Side-chain substitutions in a minibinder against a FAS1-like dehydratase domain

The starting design is a 67-residue minibinder that lays its first strand alongside a strand of the target, a FAS1-like dehydratase domain-containing protein from Betaproteobacteria. All structures and binding outcomes here are computed predictions, and none has been measured.

Target: MALDRSRIGYCLPAFTVTVEPAALAAFAEAIGDPDPACREIAPPTFMKVLEGQDNSSRRIMEALGADLKRILHAEQQFEYVAPIRAGMKVSVARCVADIYDRREGQLEFALIETTFADEEAGVLGRSRQLVLVRNPPRSDEA

Starting design: VNYLDYLNWRGYFRFVYDPETGKAKAYMKDPKDGKEKEFPVKLLKVTDNSIIFEFEVKDLKIKFILI

Computed backbone of the complex, before any changes:
């Protein structure tokens, strides 16, 4: 089943997440870093926690027509522009940036770009997630 | 370890997972020259919808969850 290429450029409705000090502390404990600074400034990879809020990962994969059980994670990139700080109200905007295939449709890729922004600080960072769907070979492709 | 120093060192992070081999790699850019540097990755758990992994930089172990 092919990903829906008409979804290139599709964006979920943006949502806002408040960066709670308790959430930062819990994340730091989960990754094994007890540094008190993590209660003020988000540790590395905290953007992944933010982007998954509002059930957004399920919603964007369903919009692509993707079978969640056949989705594989191929690549994840984070770009850090400014620190994410406790108390910030972070706007999260997730869009399908690209859809393409390899091996005549046997491997389909979707590139999802997420932008994190604060009203005062502007863009805080970006996340780019590449997911892979593997399709069964067709008889003329086998 | 000071998270601010860590964040300044790695303005960029890339994680690559090869589902055919089950192997993973992590990359960060060295701030001195802007070139990617590979870091070893330990896969802790792989499920249908998540990957939990750990990598180490400057004696700091960082756990990451992909969903």
């Amino acid at each position: 089943m092919a990903l829906d290429r008409s979804r290139i450029g599709y964006c979920l409705p943006a949502f806002t997440v408040t960066v709670e000090p308790a959430a930062l502390a819990a994340f730091a404990e989960a990754i094994g870093d007890p540094d008190p600074a993590c209660r003020e400034i988000a540790p590395p990879t905290f953007m992944k926690v933010l982007e998954g809020q509002d059930n957004s990962s399920r919603r964007i994969m369903e919009a692509l027509g993707a079978d969640l059980k056949r989705i594989l994670h191929a690549e994840q990139q984070f770009e850090y522009v400014a620190p994410i700080r406790a108390g910030m109200k972070v706007s999260v905007a997730r869009c399908v940036a690209d859809i393409y295939d390899r091996r005549e449709g046997q491997l389909e890729f979707a590139l999802i770009e997420t932008t994190f922004a604060d009203e005062e600080a502007g863009v805080l960072g970006r996340s780019r997630q590449l997911v892979l769907v593997r399709n069964p070979p067709r008889s003329d492709e086998a | 370890v000071n998270y601010l120093d860590y964040l300044n060192w790695r303005g960029y992070f890339r994680f690559v997972y090869d589902p055919e081999t089950g192997k993973a790699k992590a990359y960060m850019k060295d701030p001195k020259d802007g070139k990617e540097k590979e870091f070893p990755v330990k896969l802790l758990k792989v499920t249908d919808n998540s990957i939990i992994f750990e990598f180490e930089v400057k004696d700091l172990k960082i756990k990451f969850i992909l969903i």

Binder G11, F13, F15 and Y17 form backbone hydrogen bonds with target Y80, F78, Q76 and A74, respectively. Salt bridges join binder R14 to target E75 and binder E20 to target R134. The binder's helix lies against the target loops around D33 and I41 to P44, while its last strand reaches target A30, I31, T45, K48 and Q76. Substitutions are always in the binder.

The first design is Y6L/R14K/D48F. Helix residue Y6 has no stable target contact, R14 lies against target E75 and Q77, and loop residue D48 grazes target I71. The variant is predicted to bind about as tightly as the start, which is retained. K14 keeps both neighbors and the salt bridge, suggesting that either positive side chain can serve. L6 only brushes target P44, and F48 makes no lasting contact.

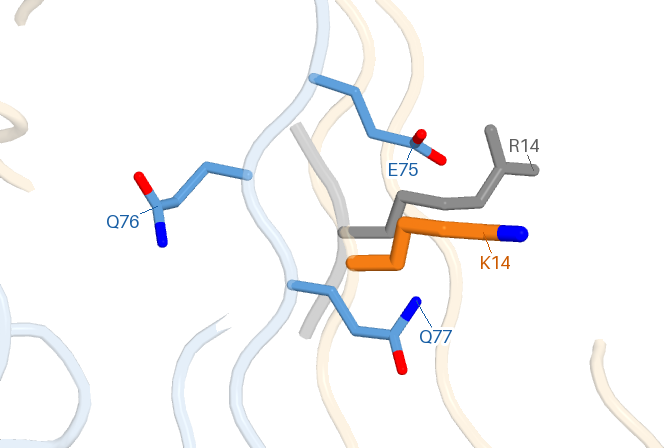
R14K near target E75, Q76 and Q77, with the old side chain in gray, the new one in orange and target residues in blue. The close-ups each come from a single predicted structure, whose polar contacts are dashed; the description keeps to bonds found in a majority of the models.

F13L/Y17I/K63R alters two strand-pairing residues, F13 opposite target F78 and Y17 opposite target A74, along with K63, which touches target I31 and hydrogen bonds to the A30 backbone. Predicted binding strength grows, and this becomes the best design so far. The pairing survives, I17 adds packing against target H73 and A74, and R63 stays on I31 without the A30 bond. Isoleucine suits strands and may fit this edge well, but the three effects cannot be separated.

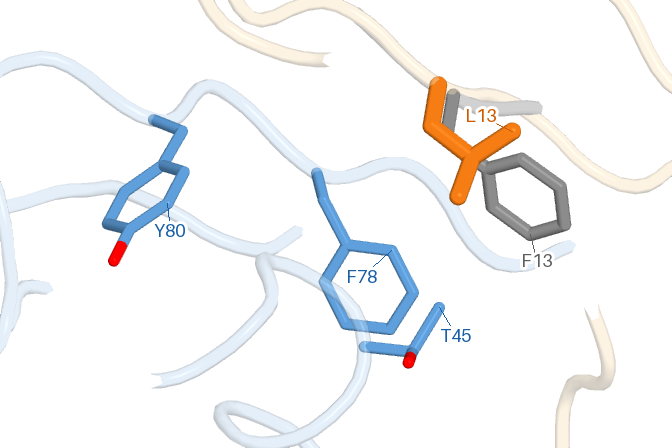
F13L beside target T45, F78 and Y80.

R63Y replaces the arginine resting against target I31. It brings a decline in predicted binding and is dropped. Y63 still touches I31, and its backbone bonds to target T45, so the contacts do not explain the decline. A flexible, charged chain may suit this helix end better than a rigid ring.

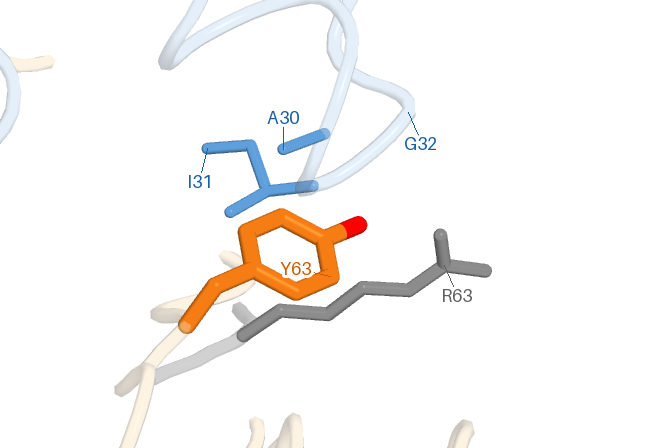
R63Y with target A30, I31 and G32.

Y12F/F15H/I17L changes the first strand, where Y12 touches target Q77, F15 pairs with target Q76, and I17 sits against target H73 and A74. The variant is predicted to be a far weaker binder than the best design so far and is discarded. No reliable pose emerges, so its contacts are unknown. A polar histidine at 15 or a less strand-favoring leucine at 17 could disturb the pairing, but no single cause is established.

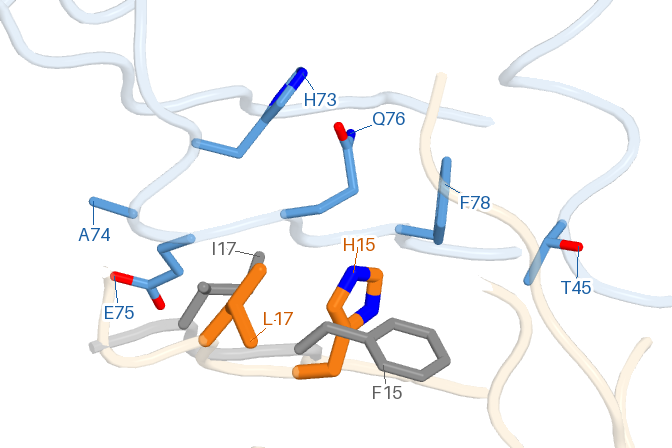
F15H and I17L with target T45, H73 to Q76, and F78.

F15V changes only the residue paired with target Q76. The prediction is worse, and F15 stays. Valine preserves the backbone bond and is well suited to strands, so the loss probably reflects the volume given up with the phenyl ring.

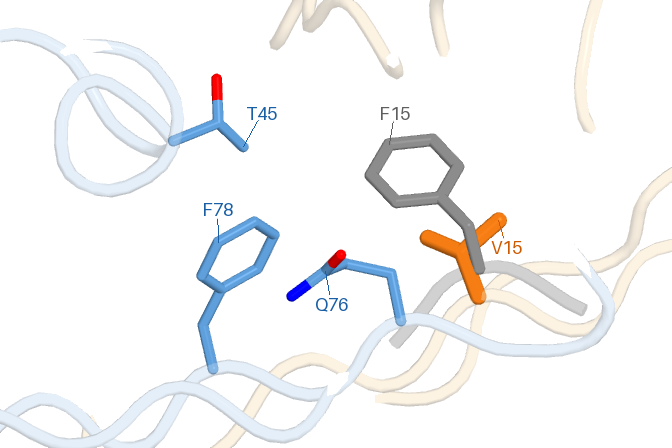
F15V near target T45, Q76 and F78.

N2T/Y6I/L7Q involves the binder's helix and the loop before it. N2 lacks a consistent contact, Y6 now rests on target P44, and L7 skims target Y80. This design is predicted to bind more loosely and is not kept. T2 stays clear, I6 meets target P43 and P44, and Q7 meets target I41. A polar amide may be a poor partner for that isoleucine, although the other substitutions could be responsible.

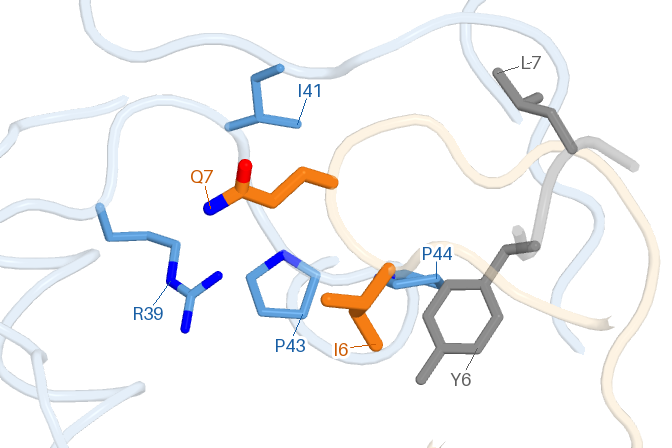
Y6I and L7Q near target R39, I41, P43 and P44, with the old binder laid onto the new pose.

Y3L replaces a helix tyrosine that contacts target I41. Computed binding strength shrinks, so Y3 remains. L3 touches target P44 instead. The shorter side chain may cover less of this loop, and it lacks the hydroxyl that could reach target D33.

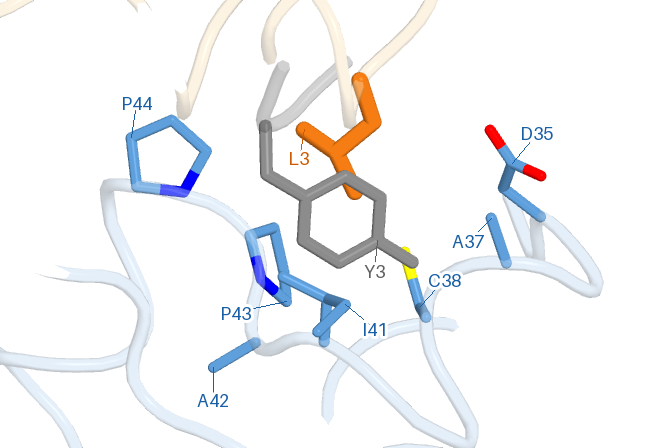
Y3L among target D35, A37, C38 and I41 to P44.

K61L changes a last-strand lysine with no persistent target contact. Introducing it lowers predicted binding, and it is set aside. The variant has no dependable pose, and the contacts offer no explanation. An indirect effect on the binder's fold or surface charge is possible.

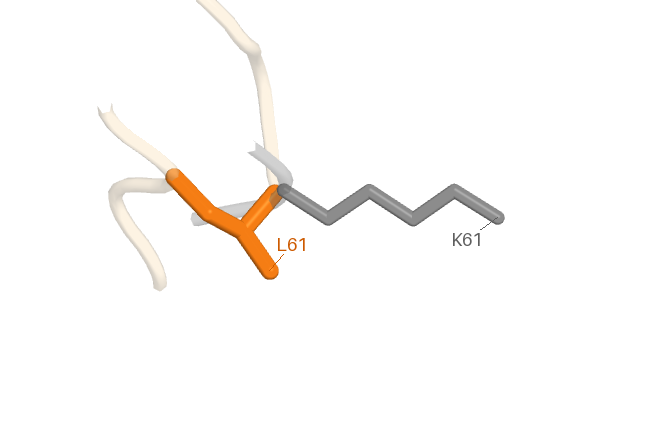
K61L, with no target residue close enough to be drawn.

V16I adds a carbon to the first-strand residue lying against target E75. The variant is a weaker predicted binder, and V16 is retained. I16 keeps that contact, while binder Y3 gains contacts with target D33 and P44, and binder L4 with target I41. These gains do not account for the result; extra nonpolar bulk may be unwelcome beside the glutamate.

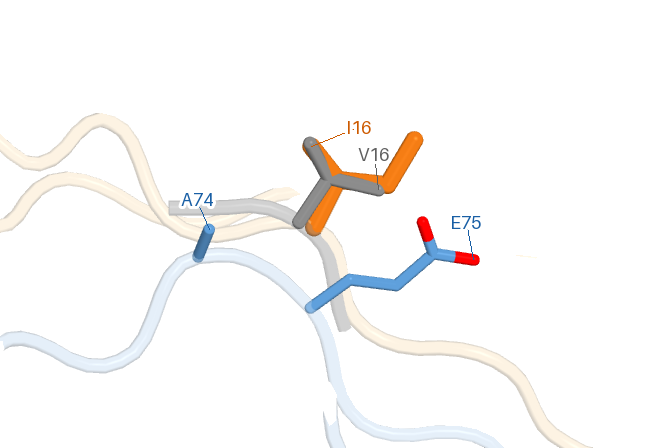
V16I next to target A74 and E75.

F64L replaces a last-strand ring that sits among target T45, K48, Q76 and F78. The prediction is better, making this the best design so far. L64 keeps all those neighbors, suggesting that the smaller, more adaptable side chain fits the space more comfortably. Binder Y3 and L4 gain the same contacts as with V16I, so those alone are a poor guide to the outcome.

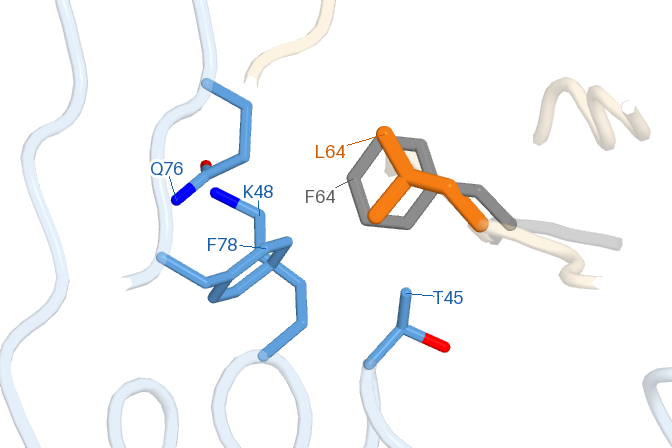
F64L amid target T45, K48, Q76 and F78.

E20D shortens an acidic loop residue that at this stage only grazes target R134. The design is predicted to bind just like the best design so far and is not adopted. D20 forms salt bridges with target R103 and R134, while binder P19 loses target L132 and binder Y3 loses its bond to target D33. The gains and losses may cancel, or exposed salt bridges may add little.

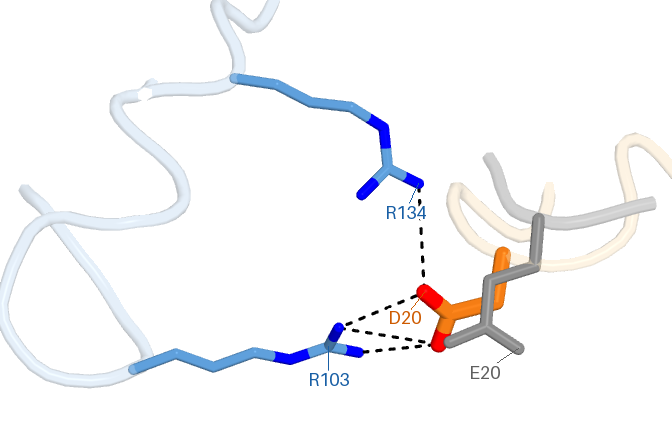
E20D with target R103 and R134.

Y12T removes a first-strand ring that touches target Q77. Predicted binding strength grows, and the substitution is carried forward. T12 contacts both target Q77 and E79. Nearby, binder R10 bonds to the backbone of target V81, binder W9 meets target Y80, and binder L7 moves from Y80 to target I41. Threonine is small, polar and strand-favoring, which plausibly suits these polar neighbors and lets this end of the strand settle closer.

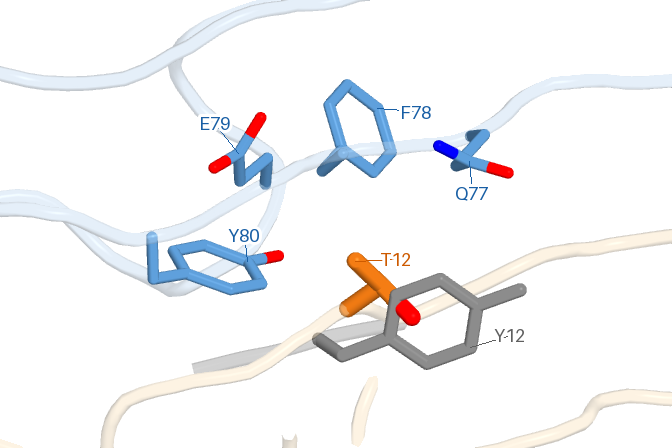
Y12T alongside target Q77, F78, E79 and Y80.

L7M changes the helix leucine now resting against target I41 and P83. It produces no real shift in predicted binding, and L7 stays. M7 holds no regular target contact, which suggests that the leucine's packing contributes little.

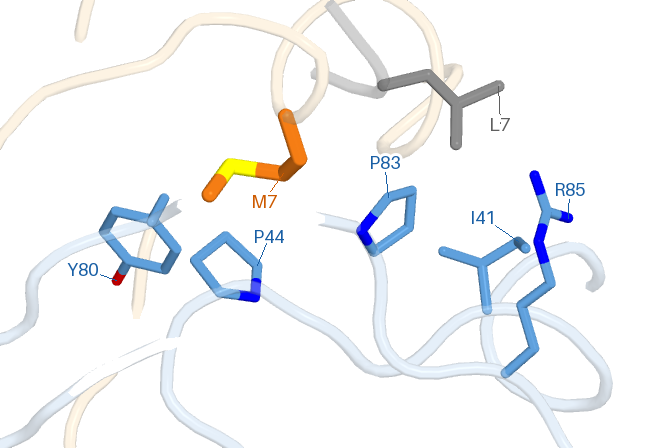
L7M with target I41, P44, Y80, P83 and R85.

I52L/F53Y/I65L alters the binder's last two strands. I52 brushes target A30 and I31, F53 has no stable contact, and I65 presses against I31. The variant is a stronger predicted binder and becomes the best design so far. L52 now sits against I31, L65 touches it only lightly, and Y53 stays clear of the target. Binder L66 also takes over the contact with target K48 from L64. Repacking around I31 is a plausible reason, though no substitution is isolated.

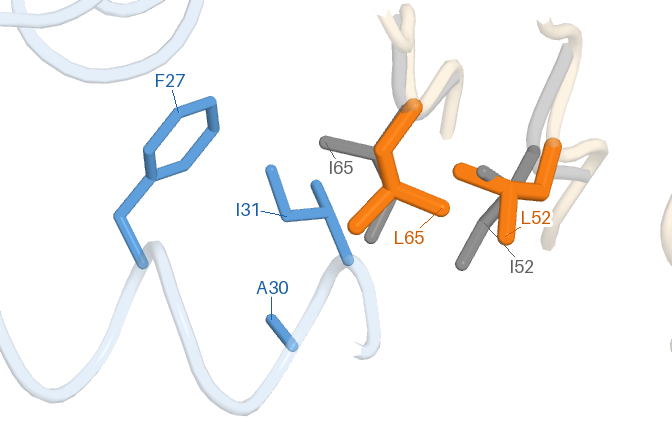
I65L and I52L near target F27, A30 and I31.

In L7M/W9P/F15L, the outgoing L7 touches target I41 and P83, W9 touches target Y80, and F15 pairs with target Q76 and now also lies against target F78. The prediction is worse, and none is kept. M7 shifts to Y80, P9 has no sustained contact, and L15 keeps its backbone bond but loses F78. Since L7M alone was neutral in an earlier background, the two lost aromatic contacts are the likelier causes.

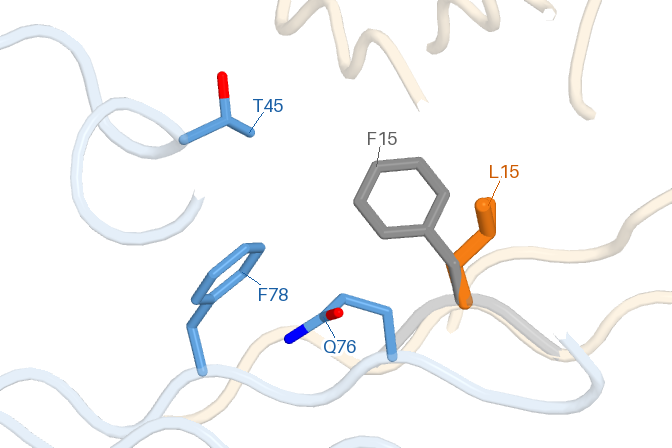
F15L, from the triple substitution, near target T45, Q76 and F78.

F15L alone replaces the ring lying against target F78. This design is predicted to bind far more loosely and is dropped. Pairing with target Q76 persists, but the F78 contact disappears. Binder I62 also loses target P44, and binder R63 and I67 lose hydrogen bonds to target G32 and H73. Together with the valine and histidine variants, this suggests that the phenyl ring helps seat the wider interface. The contacts do not explain why the triple substitution suffers less.

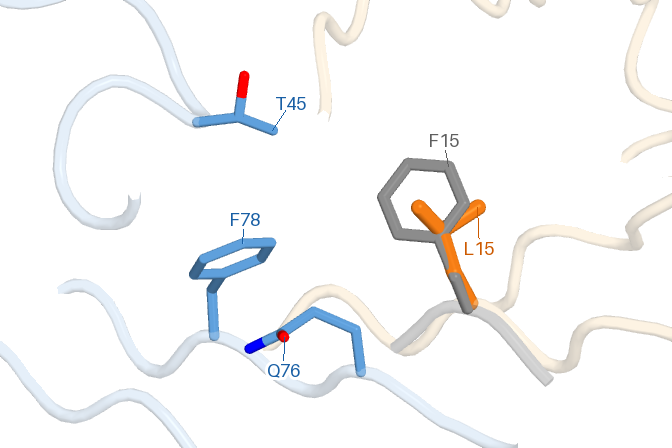
F15L as a single substitution, with target T45, Q76 and F78.

The best design overall carries Y12T/F13L/Y17I/I52L/F53Y/K63R/F64L/I65L. It is predicted to bind far better than the start, with a confidently modelled interface.

Final design: VNYLDYLNWRGTLRFVIDPETGKAKAYMKDPKDGKEKEFPVKLLKVTDNSILYEFEVKDLKIRLLLI

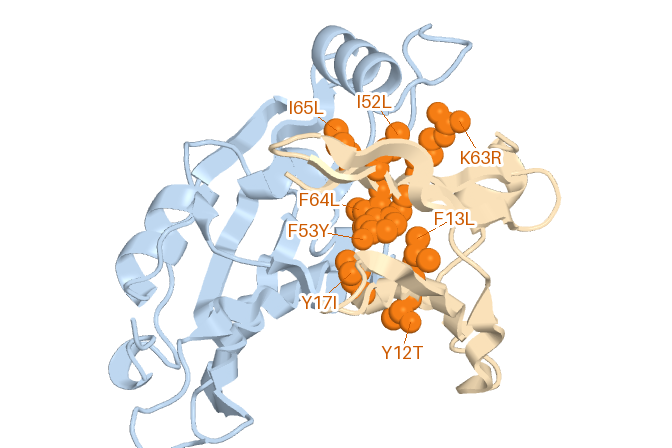
The whole final complex, with the target in pale blue, the binder in pale orange and side chains that differ from the start as orange spheres.

The predictions favor a binder whose residues 11, 13, 15 and 17 pair through the backbone with target Y80, F78, Q76 and A74. Along that strand they favor a small polar threonine at 12 beside target Q77 and E79, a positive residue at 14 for target E75, phenylalanine at 15 against target F78, and valine at 16. Leucine at 13 and isoleucine at 17 fit, although their support comes from a combined change. Either acid serves at binder position 20, near target R103 and R134.

The other favored contacts are leucine at binder position 64, among target T45, Q76 and F78, and leucine at 52 and arginine at 63 against target I31, these last two again introduced in groups. The predictions argue most strongly against giving up the ring at binder position 15. They also disfavor aromatic rings at 12, 63 and 64, extra bulk at 16, and leucine in place of binder Y3 or K61.